Design review of an antibody Fv against a DUF5655 domain-containing protein

Target sequence: MNICPKCERTLPHPNAWHYCRKVDLDSLFVGKSDEVVLIADTILAELIGWEGVSFSPTKNCVVFVRNKTFLVLKPLKNQVNLKFYLTEVCHEFPIVKSIPWNSKYENHIRLQREAEINAKVLRFIRDSYEIS

Starting Fv: VH: QVQLQQSDAELVKPGASVKISCKASGYTYIVYVMHWVKQKPEQGLEWIGYIGLLSGYTKYNEKFKGKATLTADKSSSTAYMQLNSLTSEDSAVYFCKMRPFDYWGQGTTLTVSS VL: DIVMTQSQKFMSTSLGNRVSVTCKASQNIDFYLAWFQQKPGQSPKTLIYSYSRRHSGVPDRFTGSGSGTDFTLTINNVQSEDLAEYFCQQDQGFILTFGGGTKLEIK

This is the structural model for those sequences.
Amino acid sequence: MNICPKCERTLPHPNAWHYCRKVDLDSLFVGKSDEVVLIADTILAELIGWEGVSFSPTKNCVVFVRNKTFLVLKPLKNQVNLKFYLTEVCHEFPIVKSIPWNSKYENHIRLQREAEINAKVLRFIRDSYEIS
Amino acid sequence: QVQLQQSDAELVKPGASVKISCKASGYTYIVYVMHWVKQKPEQGLEWIGYIGLLSGYTKYNEKFKGKATLTADKSSSTAYMQLNSLTSEDSAVYFCKMRPFDYWGQGTTLTVSS
Amino acid sequence: DIVMTQSQKFMSTSLGNRVSVTCKASQNIDFYLAWFQQKPGQSPKTLIYSYSRRHSGVPDRFTGSGSGTDFTLTINNVQSEDLAEYFCQQDQGFILTFGGGTKLEIK
Repeated sequence: MNICPKCERTLPHPNAWHYCRKVDLDSLFVGKSDEVVLIADTILAELIGWEGVSFSPTKNCVVFVRNKTFLVLKPLKNQVNLKFYLTEVCHEFPIVKSIPWNSKYENHIRLQREAEINAKVLRFIRDSYEIS
Repeated sequence: QVQLQQSDAELVKPGASVKISCKASGYTYIVYVMHWVKQKPEQGLEWIGYIGLLSGYTKYNEKFKGKATLTADKSSSTAYMQLNSLTSEDSAVYFCKMRPFDYWGQGTTLTVSS
Repeated sequence: DIVMTQSQKFMSTSLGNRVSVTCKASQNIDFYLAWFQQKPGQSPKTLIYSYSRRHSGVPDRFTGSGSGTDFTLTINNVQSEDLAEYFCQQDQGFILTFGGGTKLEIK
């Protein structure tokens, strides 16, 4: 386990690139519903144990990085927006948008309930992680 | 580095309640799920439930609903399990287990003796 | 509930040998499998997570493999300190179920 001495983020290896700024994770959830906090808690608890993963709270989002960013989680008042990357366009529910981005496709999922975090959603996120 | 320190062994009478603690140290974020697990000799391991530290959300194995109550204190990074209406069947070693990284506490032995 | 089955309750081997402990899930659990070691009177110690990833401080001689429903913990060059019970665990959806355990004896 490698920890940045400046921002205290957990890194996959020493000197890994990251958003080197200390941001309070709790601040992202001010004004957000309890369900949004639960969705975020579930995804964070699942993903931060994946090999080589770090996460960084930013002003509005939580960014998950392995070698590159593979998931962006944006908490809103009553929903959580997910953005992740696949090698081919995907129009399968629950993906609501799949648009070209560099040599990949940027995919969007909107979650309103924790129960919507199912095996399919987690497999999509895992696929994004595996190509990152 | 990450350590889960559980409260000391308990010897209690039937009908009493007990509250077991599990303090996480060496982990700088408040995002984890704390599982609780019961182990009796010859009966293997049983999952009791979990609590999400950030949200306070709890989920229980149906077998332990009404027996166990899970709580947490985010500011001290400590999870608690209260066991109610104790009987000899509750005598066991109880472990906390953190997700992520699958760290285990050292265990708390509960003995319910008349 | 997802049932985890370890068909061999006991295994016996000699120092330096290779042993394989198997675990079967009643349904596809993707990568959500962990292996842990437990010695008498001690707390469990996680060896493998995400079916094949070694936990911090675990020797290279412990390896995990498998996919979907069939998983194997392999211990190469068995050492005397490997005398323990070995359990598989799945945690899909943050619901835990455990294998019944495999006790390894070393002659």

The site was a largely helical face of the target, running from Leu25 to the loop at Trp50 and Glu51, with a further helix supplying Leu122, Arg123 and Arg126. Residues are numbered sequentially along each chain, not by an antibody scheme. Binder residues are marked VH or VL, and all others are the target's. Structures and binding effects alike were computed, not measured. Each step was made on the reference, the best design up to that point, and compared with it.

Step 1 changed VL Asp30 to Glu in CDR-L1, and the variant's affinity was estimated to be close to that of the reference. The aspartate had formed a salt bridge with Arg123, while the longer glutamate kept the charge but found no steady partner. That bridge therefore seemed dispensable. The starting design remained the reference.

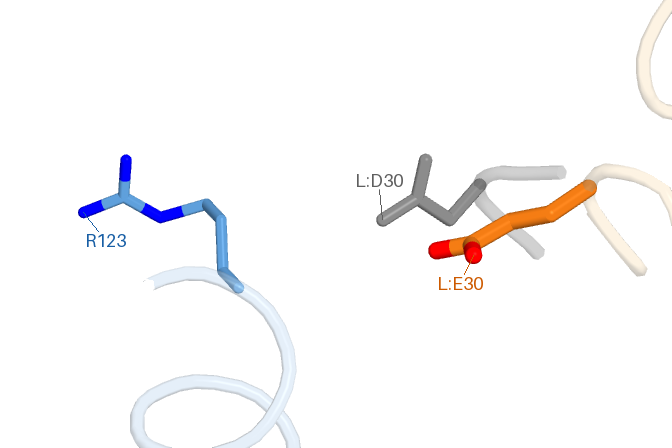
VL Asp30 to Glu beside Arg123, with the old side chain gray, the new one orange and target residues blue, as in all close-ups. Each close-up shows one of several predicted models, with close polar atoms joined by dashes; the description keeps to bonds found in a majority of the models.

After step 2, VH Arg99 to Pro in CDR-H3, the Fv was predicted to bind far less tightly. The arginine had lain against Glu46 and paired with its charge, and the variant could not be placed reliably. Proline lacks that reach, donates no hydrogen bond and may have distorted the loop. It was dropped.

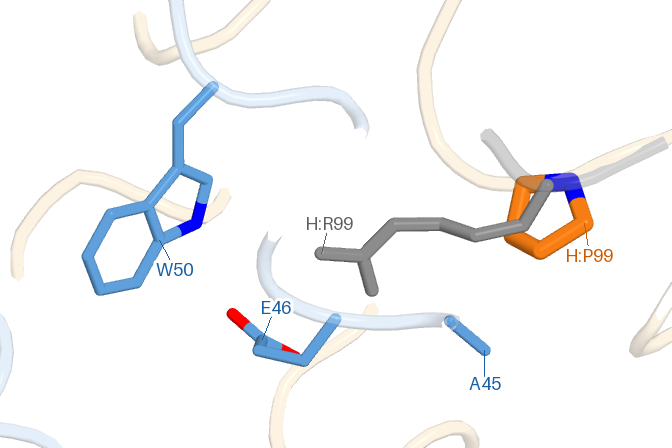
VH Arg99 to Pro, laid onto the earlier design's pose, with Ala45, Glu46 and Trp50.

In step 3, the modelled effect of VL Asp30 to Met was detrimental. Methionine lost the bridge to Arg123 and gained nothing, but so had glutamate, without penalty. The difference suggested that a negative charge near this basic patch helped even without a fixed pairing. Asp30 stayed.

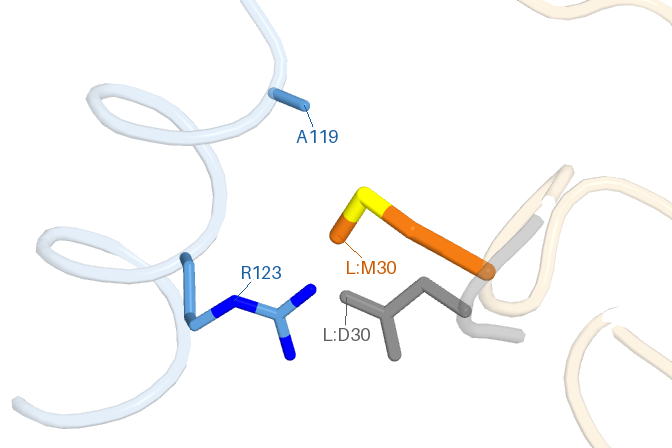
VL Asp30 to Met, with Ala119 and Arg123.

Step 4 combined VH Val31 to Leu in CDR-H1 with VH Tyr57 to Ile in CDR-H2, and was likely a large setback. The valine had rested on Leu44 and the tyrosine on Leu38, whereas the variant had no dependable pose. Both replacements were hydrophobic, so shape may have been the problem, though neither could be blamed individually. Neither was kept.

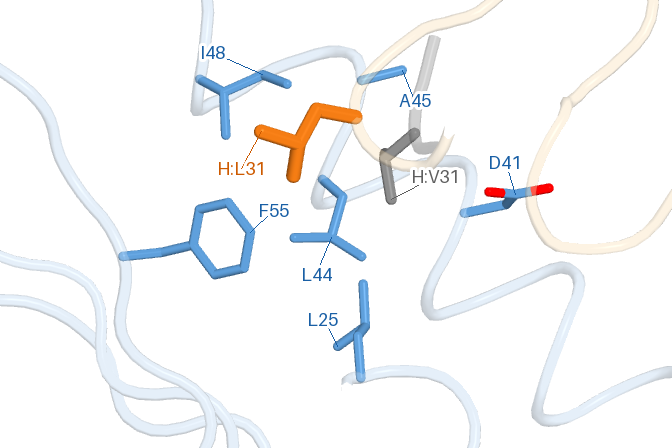
VH Val31 to Leu, with Leu25, Asp41, Leu44, Ala45, Ile48 and Phe55.

Step 5, VL Arg53 to Ile in CDR-L2 with VL Phe94 to Pro in CDR-L3, produced far looser predicted binding. The arginine had formed a salt bridge with Glu51, and the phenylalanine had covered Thr42, Ala45 and Glu46. The variant's placement was uncertain. Losing the ring or constraining the loop could have been costly, but the changes were not separated, and both were discarded.

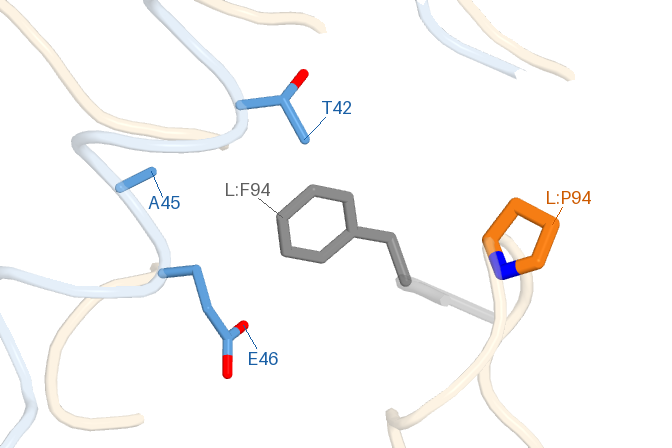
VL Phe94 to Pro, with Thr42, Ala45 and Glu46.

For step 6, VH Ser55 to Asn in CDR-H2, computed binding was much lower. The serine had sat against Val37, Leu38 and Asp41, hydrogen bonding to Asp41 through both backbone and side chain. No trustworthy pose emerged with asparagine, which can also donate hydrogen bonds but was probably too large for this close fit. Ser55 was retained.

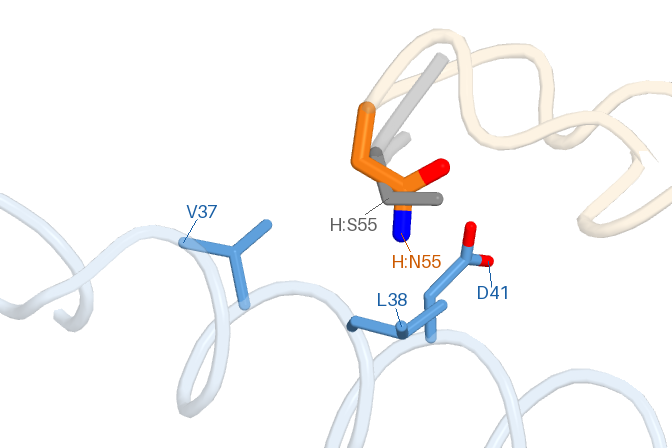
VH Ser55 to Asn, laid onto the earlier design's pose, with Val37, Leu38 and Asp41.

Step 7 changed the framework residue VL Tyr49 to Leu, and affinity was estimated to exceed that of the reference. The tyrosine had only grazed the target's Gly49 and Glu51, and leucine made no lasting contact. Nearby, VL Arg53 traded its salt bridge with Glu51 for a hydrogen bond to the backbone of Gly49, so the benefit may have been indirect. This variant became the reference.

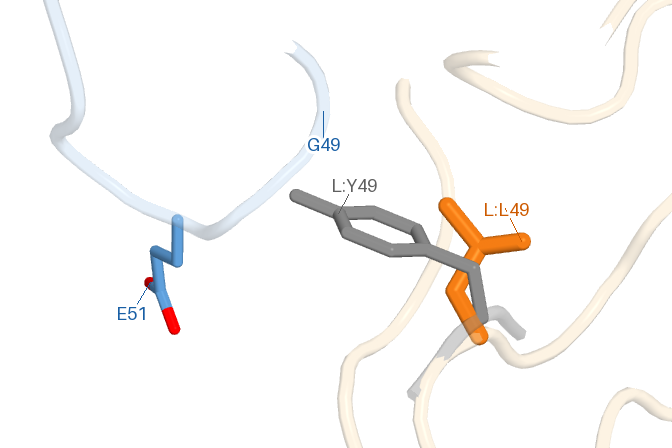
VL Tyr49 to Leu, with the target's Gly49 and Glu51.

Following step 8, VH Gly52 to Leu in CDR-H2 with VL Ser52 to Thr in CDR-L2, the Fv was expected to bind more tightly. Leucine lay against Asp41, which glycine had scarcely reached, while neither residue at VL 52 held a contact. VH Arg99 gained packing against Glu46 and hydrogen bonds to the backbone of Ala45 and Glu46, although VH Val31 left Ile48 and VH Ser55 left Val37. This step alone could not divide the credit, and both changes were carried forward.

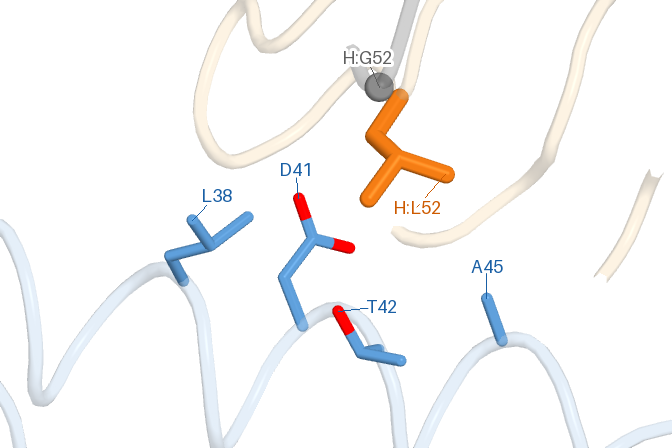
VH Gly52 to Leu, with Leu38, Asp41, Thr42 and Ala45.

In step 9, the predicted effect of VL Tyr32 to Met in CDR-L1 was neutral. The tyrosine had touched and hydrogen bonded to Glu46, whereas methionine leaned on Leu122. The new hydrophobic contact plausibly offset the lost polar one. The reference was unchanged.

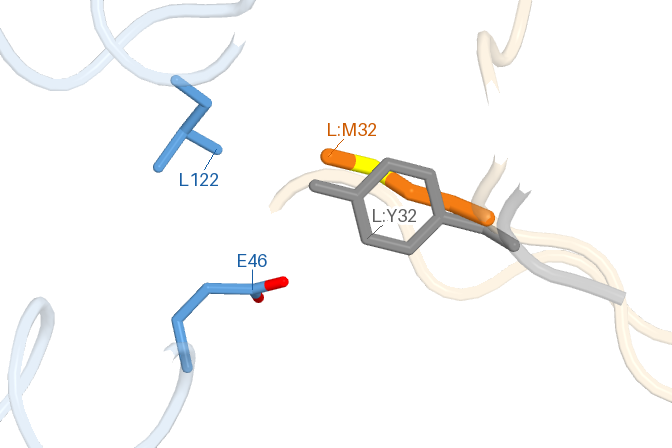
VL Tyr32 to Met, with Glu46 and Leu122.

Step 10 returned VH Leu52 to Gly, and was likely a major setback. Packing on Asp41 dwindled to a glancing touch, and VH Arg99 lost its hydrogen bonds to the backbone of Ala45 and Glu46. Because VL Thr52 was still present, this isolated the leucine's contribution. It apparently filled a gap and helped seat CDR-H3 against the helix, and it stayed.

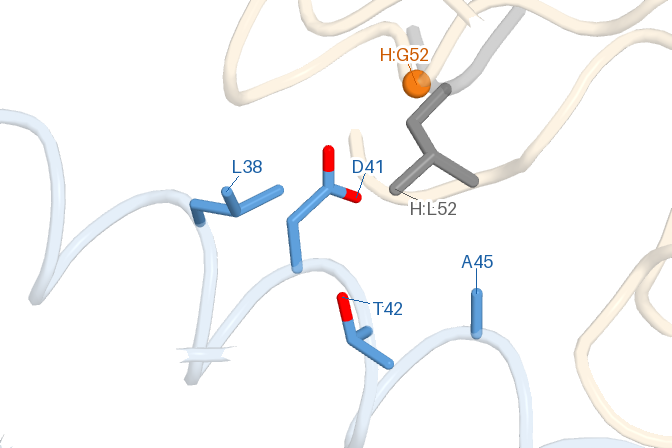
VH Leu52 to Gly, with Leu38, Asp41, Thr42 and Ala45.

Step 11, VH Arg99 to Tyr with VL Arg53 to Leu, produced modelled binding equivalent to the reference. Tyrosine gave up the salt bridge and the bond to Ala45, but spread over Ala45, Glu46 and Gly49 and still hydrogen bonded to the Glu46 backbone. Leucine kept contact with Glu51 without bonding to Gly49, and VL Phe94 slipped off Thr42. Neither positive charge appeared essential in this combination, which was not adopted.

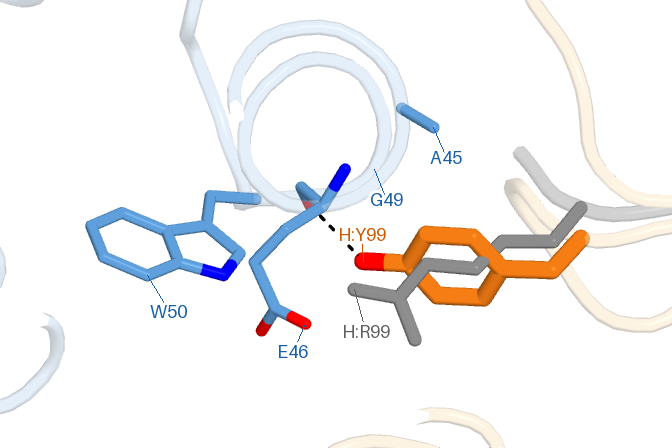
VH Arg99 to Tyr, with Ala45, Glu46, Gly49 and Trp50.

For step 12, VL Phe31 to Val in CDR-L1, predicted binding held steady. The ring had touched Trp50 and Arg126, and the smaller valine reached only Arg126. The Trp50 contact thus seemed to add little. The reference kept its phenylalanine.

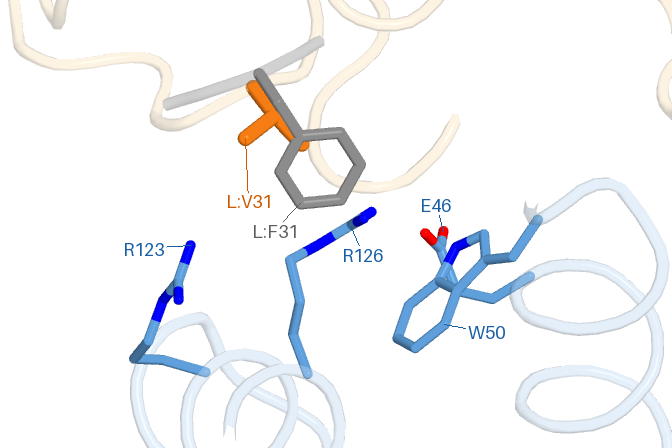
VL Phe31 to Val, with Glu46, Trp50, Arg123 and Arg126.

Step 13 paired VL Tyr32 to Leu with VL Arg53 to Leu, and estimated affinity was near that of the reference. Like methionine, leucine at 32 exchanged Glu46 for Leu122, while leucine at 53 again touched Glu51 without the bond to Gly49. VH Val31 also replaced VH Tyr29 against Ile48. Both VL positions appeared to accept nonpolar packing in place of hydrogen bonds, but neither change was carried forward.

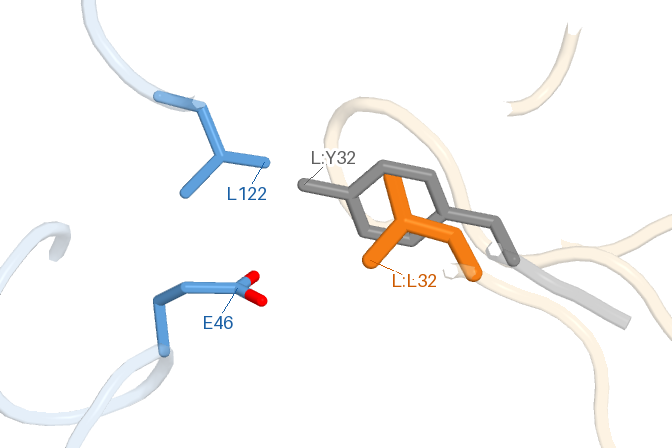
VL Tyr32 to Leu, with Glu46 and Leu122.

After step 14, VH Tyr29 to Gly in CDR-H1, the Fv was predicted to grip the target more tightly. The tyrosine had lain against Ile48 and Phe55, and glycine kept neither contact. However, VH Val31 regained Ile48 and VH Arg99 came to rest on Gly49. Removing the ring, or making the loop more flexible, may have let these residues settle closer. This became the new reference.

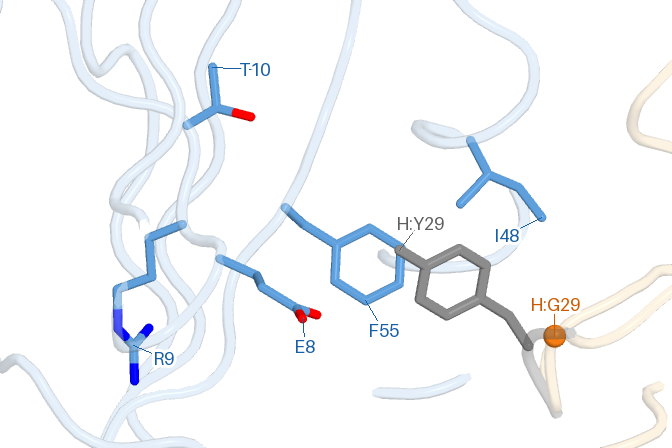
VH Tyr29 to Gly, with Glu8, Arg9, Thr10, Ile48 and Phe55.

In step 15, the computed effect of VH Leu54 to Phe in CDR-H2 was neutral. In the reference, leucine touched only Asp41, while phenylalanine also reached Leu25, Asp26, Phe29 and Val37. The contacts did not explain why this wider coverage brought no gain. Leu54 remained.

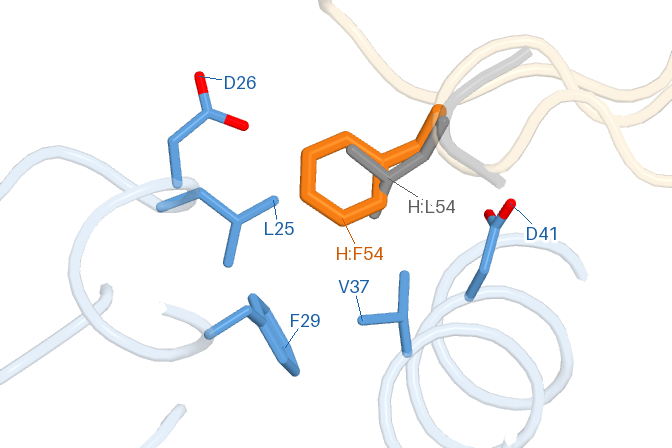
VH Leu54 to Phe, with Leu25, Asp26, Phe29, Val37 and Asp41.

Step 16, VH Leu54 to Trp, was likely a wash. The indole kept Asp41, extended to Leu25, Phe29, Ala40 and Leu44, and hydrogen bonded to Asp26, while VH Arg99 lost touch with Gly49. As with phenylalanine, there seemed to be room for an aromatic ring but no net reward. The reference stood.

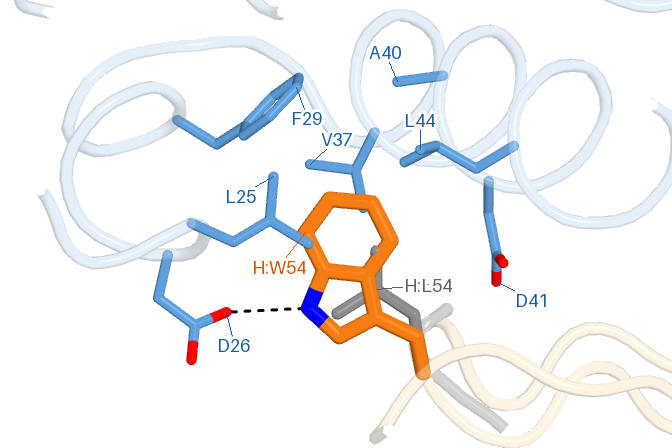
VH Leu54 to Trp, with Leu25, Asp26, Phe29, Val37, Ala40, Asp41 and Leu44.

Step 17, VH Arg99 to Leu, produced much looser predicted binding. The salt bridge, backbone hydrogen bonds and packing along Glu46 and Gly49 gave way to a faint touch on Ile48. The pose shifted, and VH Ile30 lost Leu25. Arginine and tyrosine could both reach the helix and donate a hydrogen bond, which leucine and proline could not, and this probably mattered more than charge. The change was rejected.

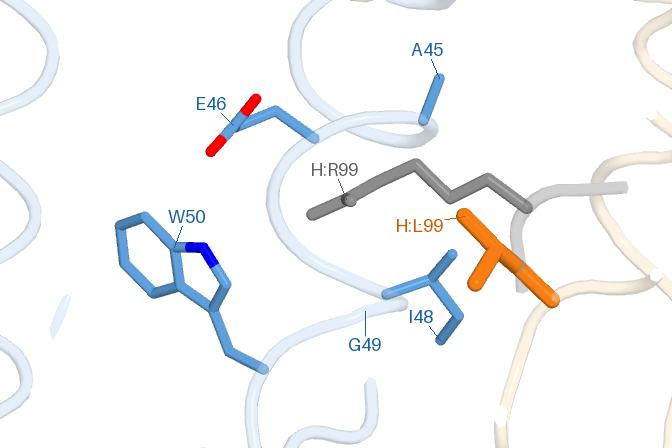
VH Arg99 to Leu, with Ala45, Glu46, Ile48, Gly49 and Trp50.

The best design overall came from step 14 and carried VH Tyr29 to Gly, VH Gly52 to Leu, VL Tyr49 to Leu and VL Ser52 to Thr. It was predicted to bind far better than the start, with a confidently modelled interface.

Final Fv: VH: QVQLQQSDAELVKPGASVKISCKASGYTGIVYVMHWVKQKPEQGLEWIGYILLLSGYTKYNEKFKGKATLTADKSSSTAYMQLNSLTSEDSAVYFCKMRPFDYWGQGTTLTVSS VL: DIVMTQSQKFMSTSLGNRVSVTCKASQNIDFYLAWFQQKPGQSPKTLILSYTRRHSGVPDRFTGSGSGTDFTLTINNVQSEDLAEYFCQQDQGFILTFGGGTKLEIK

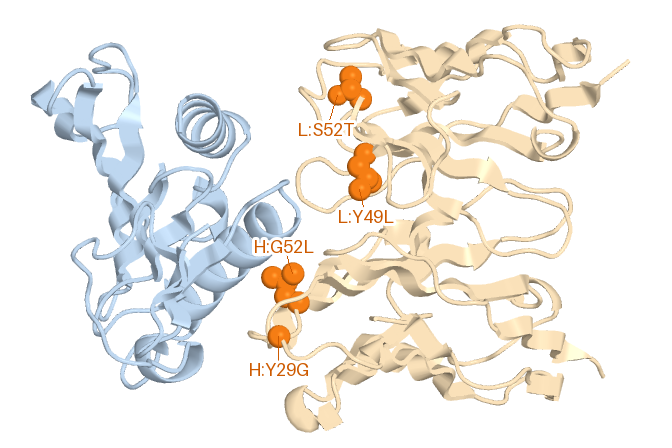
The whole final complex, with the target pale blue, the binder pale orange and side chains that differ from the start as orange spheres.

The predictions favored a close fit along the helix from Asp41 to Gly49. At Asp41, they called for leucine packing from VH 52 and a small hydrogen-bonding serine at VH 55. At the backbone around Glu46, they favored a long hydrogen-bond donor at VH 99, either arginine or, as tested alongside VL Leu53, tyrosine. VH Val31, VH Tyr57 and VL Phe94 supplied packing and looked worth preserving, though each was changed only as part of a pair.

Away from that core, the predictions preferred glycine at VH 29 and leucine at VL 49 over tyrosine, and an acidic residue at VL 30 near Arg123. VL 31, VL 32, VL 53 and VH 54 tolerated other hydrophobic side chains without gain. The choices to avoid were proline or leucine at VH 99, glycine at VH 52, asparagine at VH 55 and methionine at VL 30.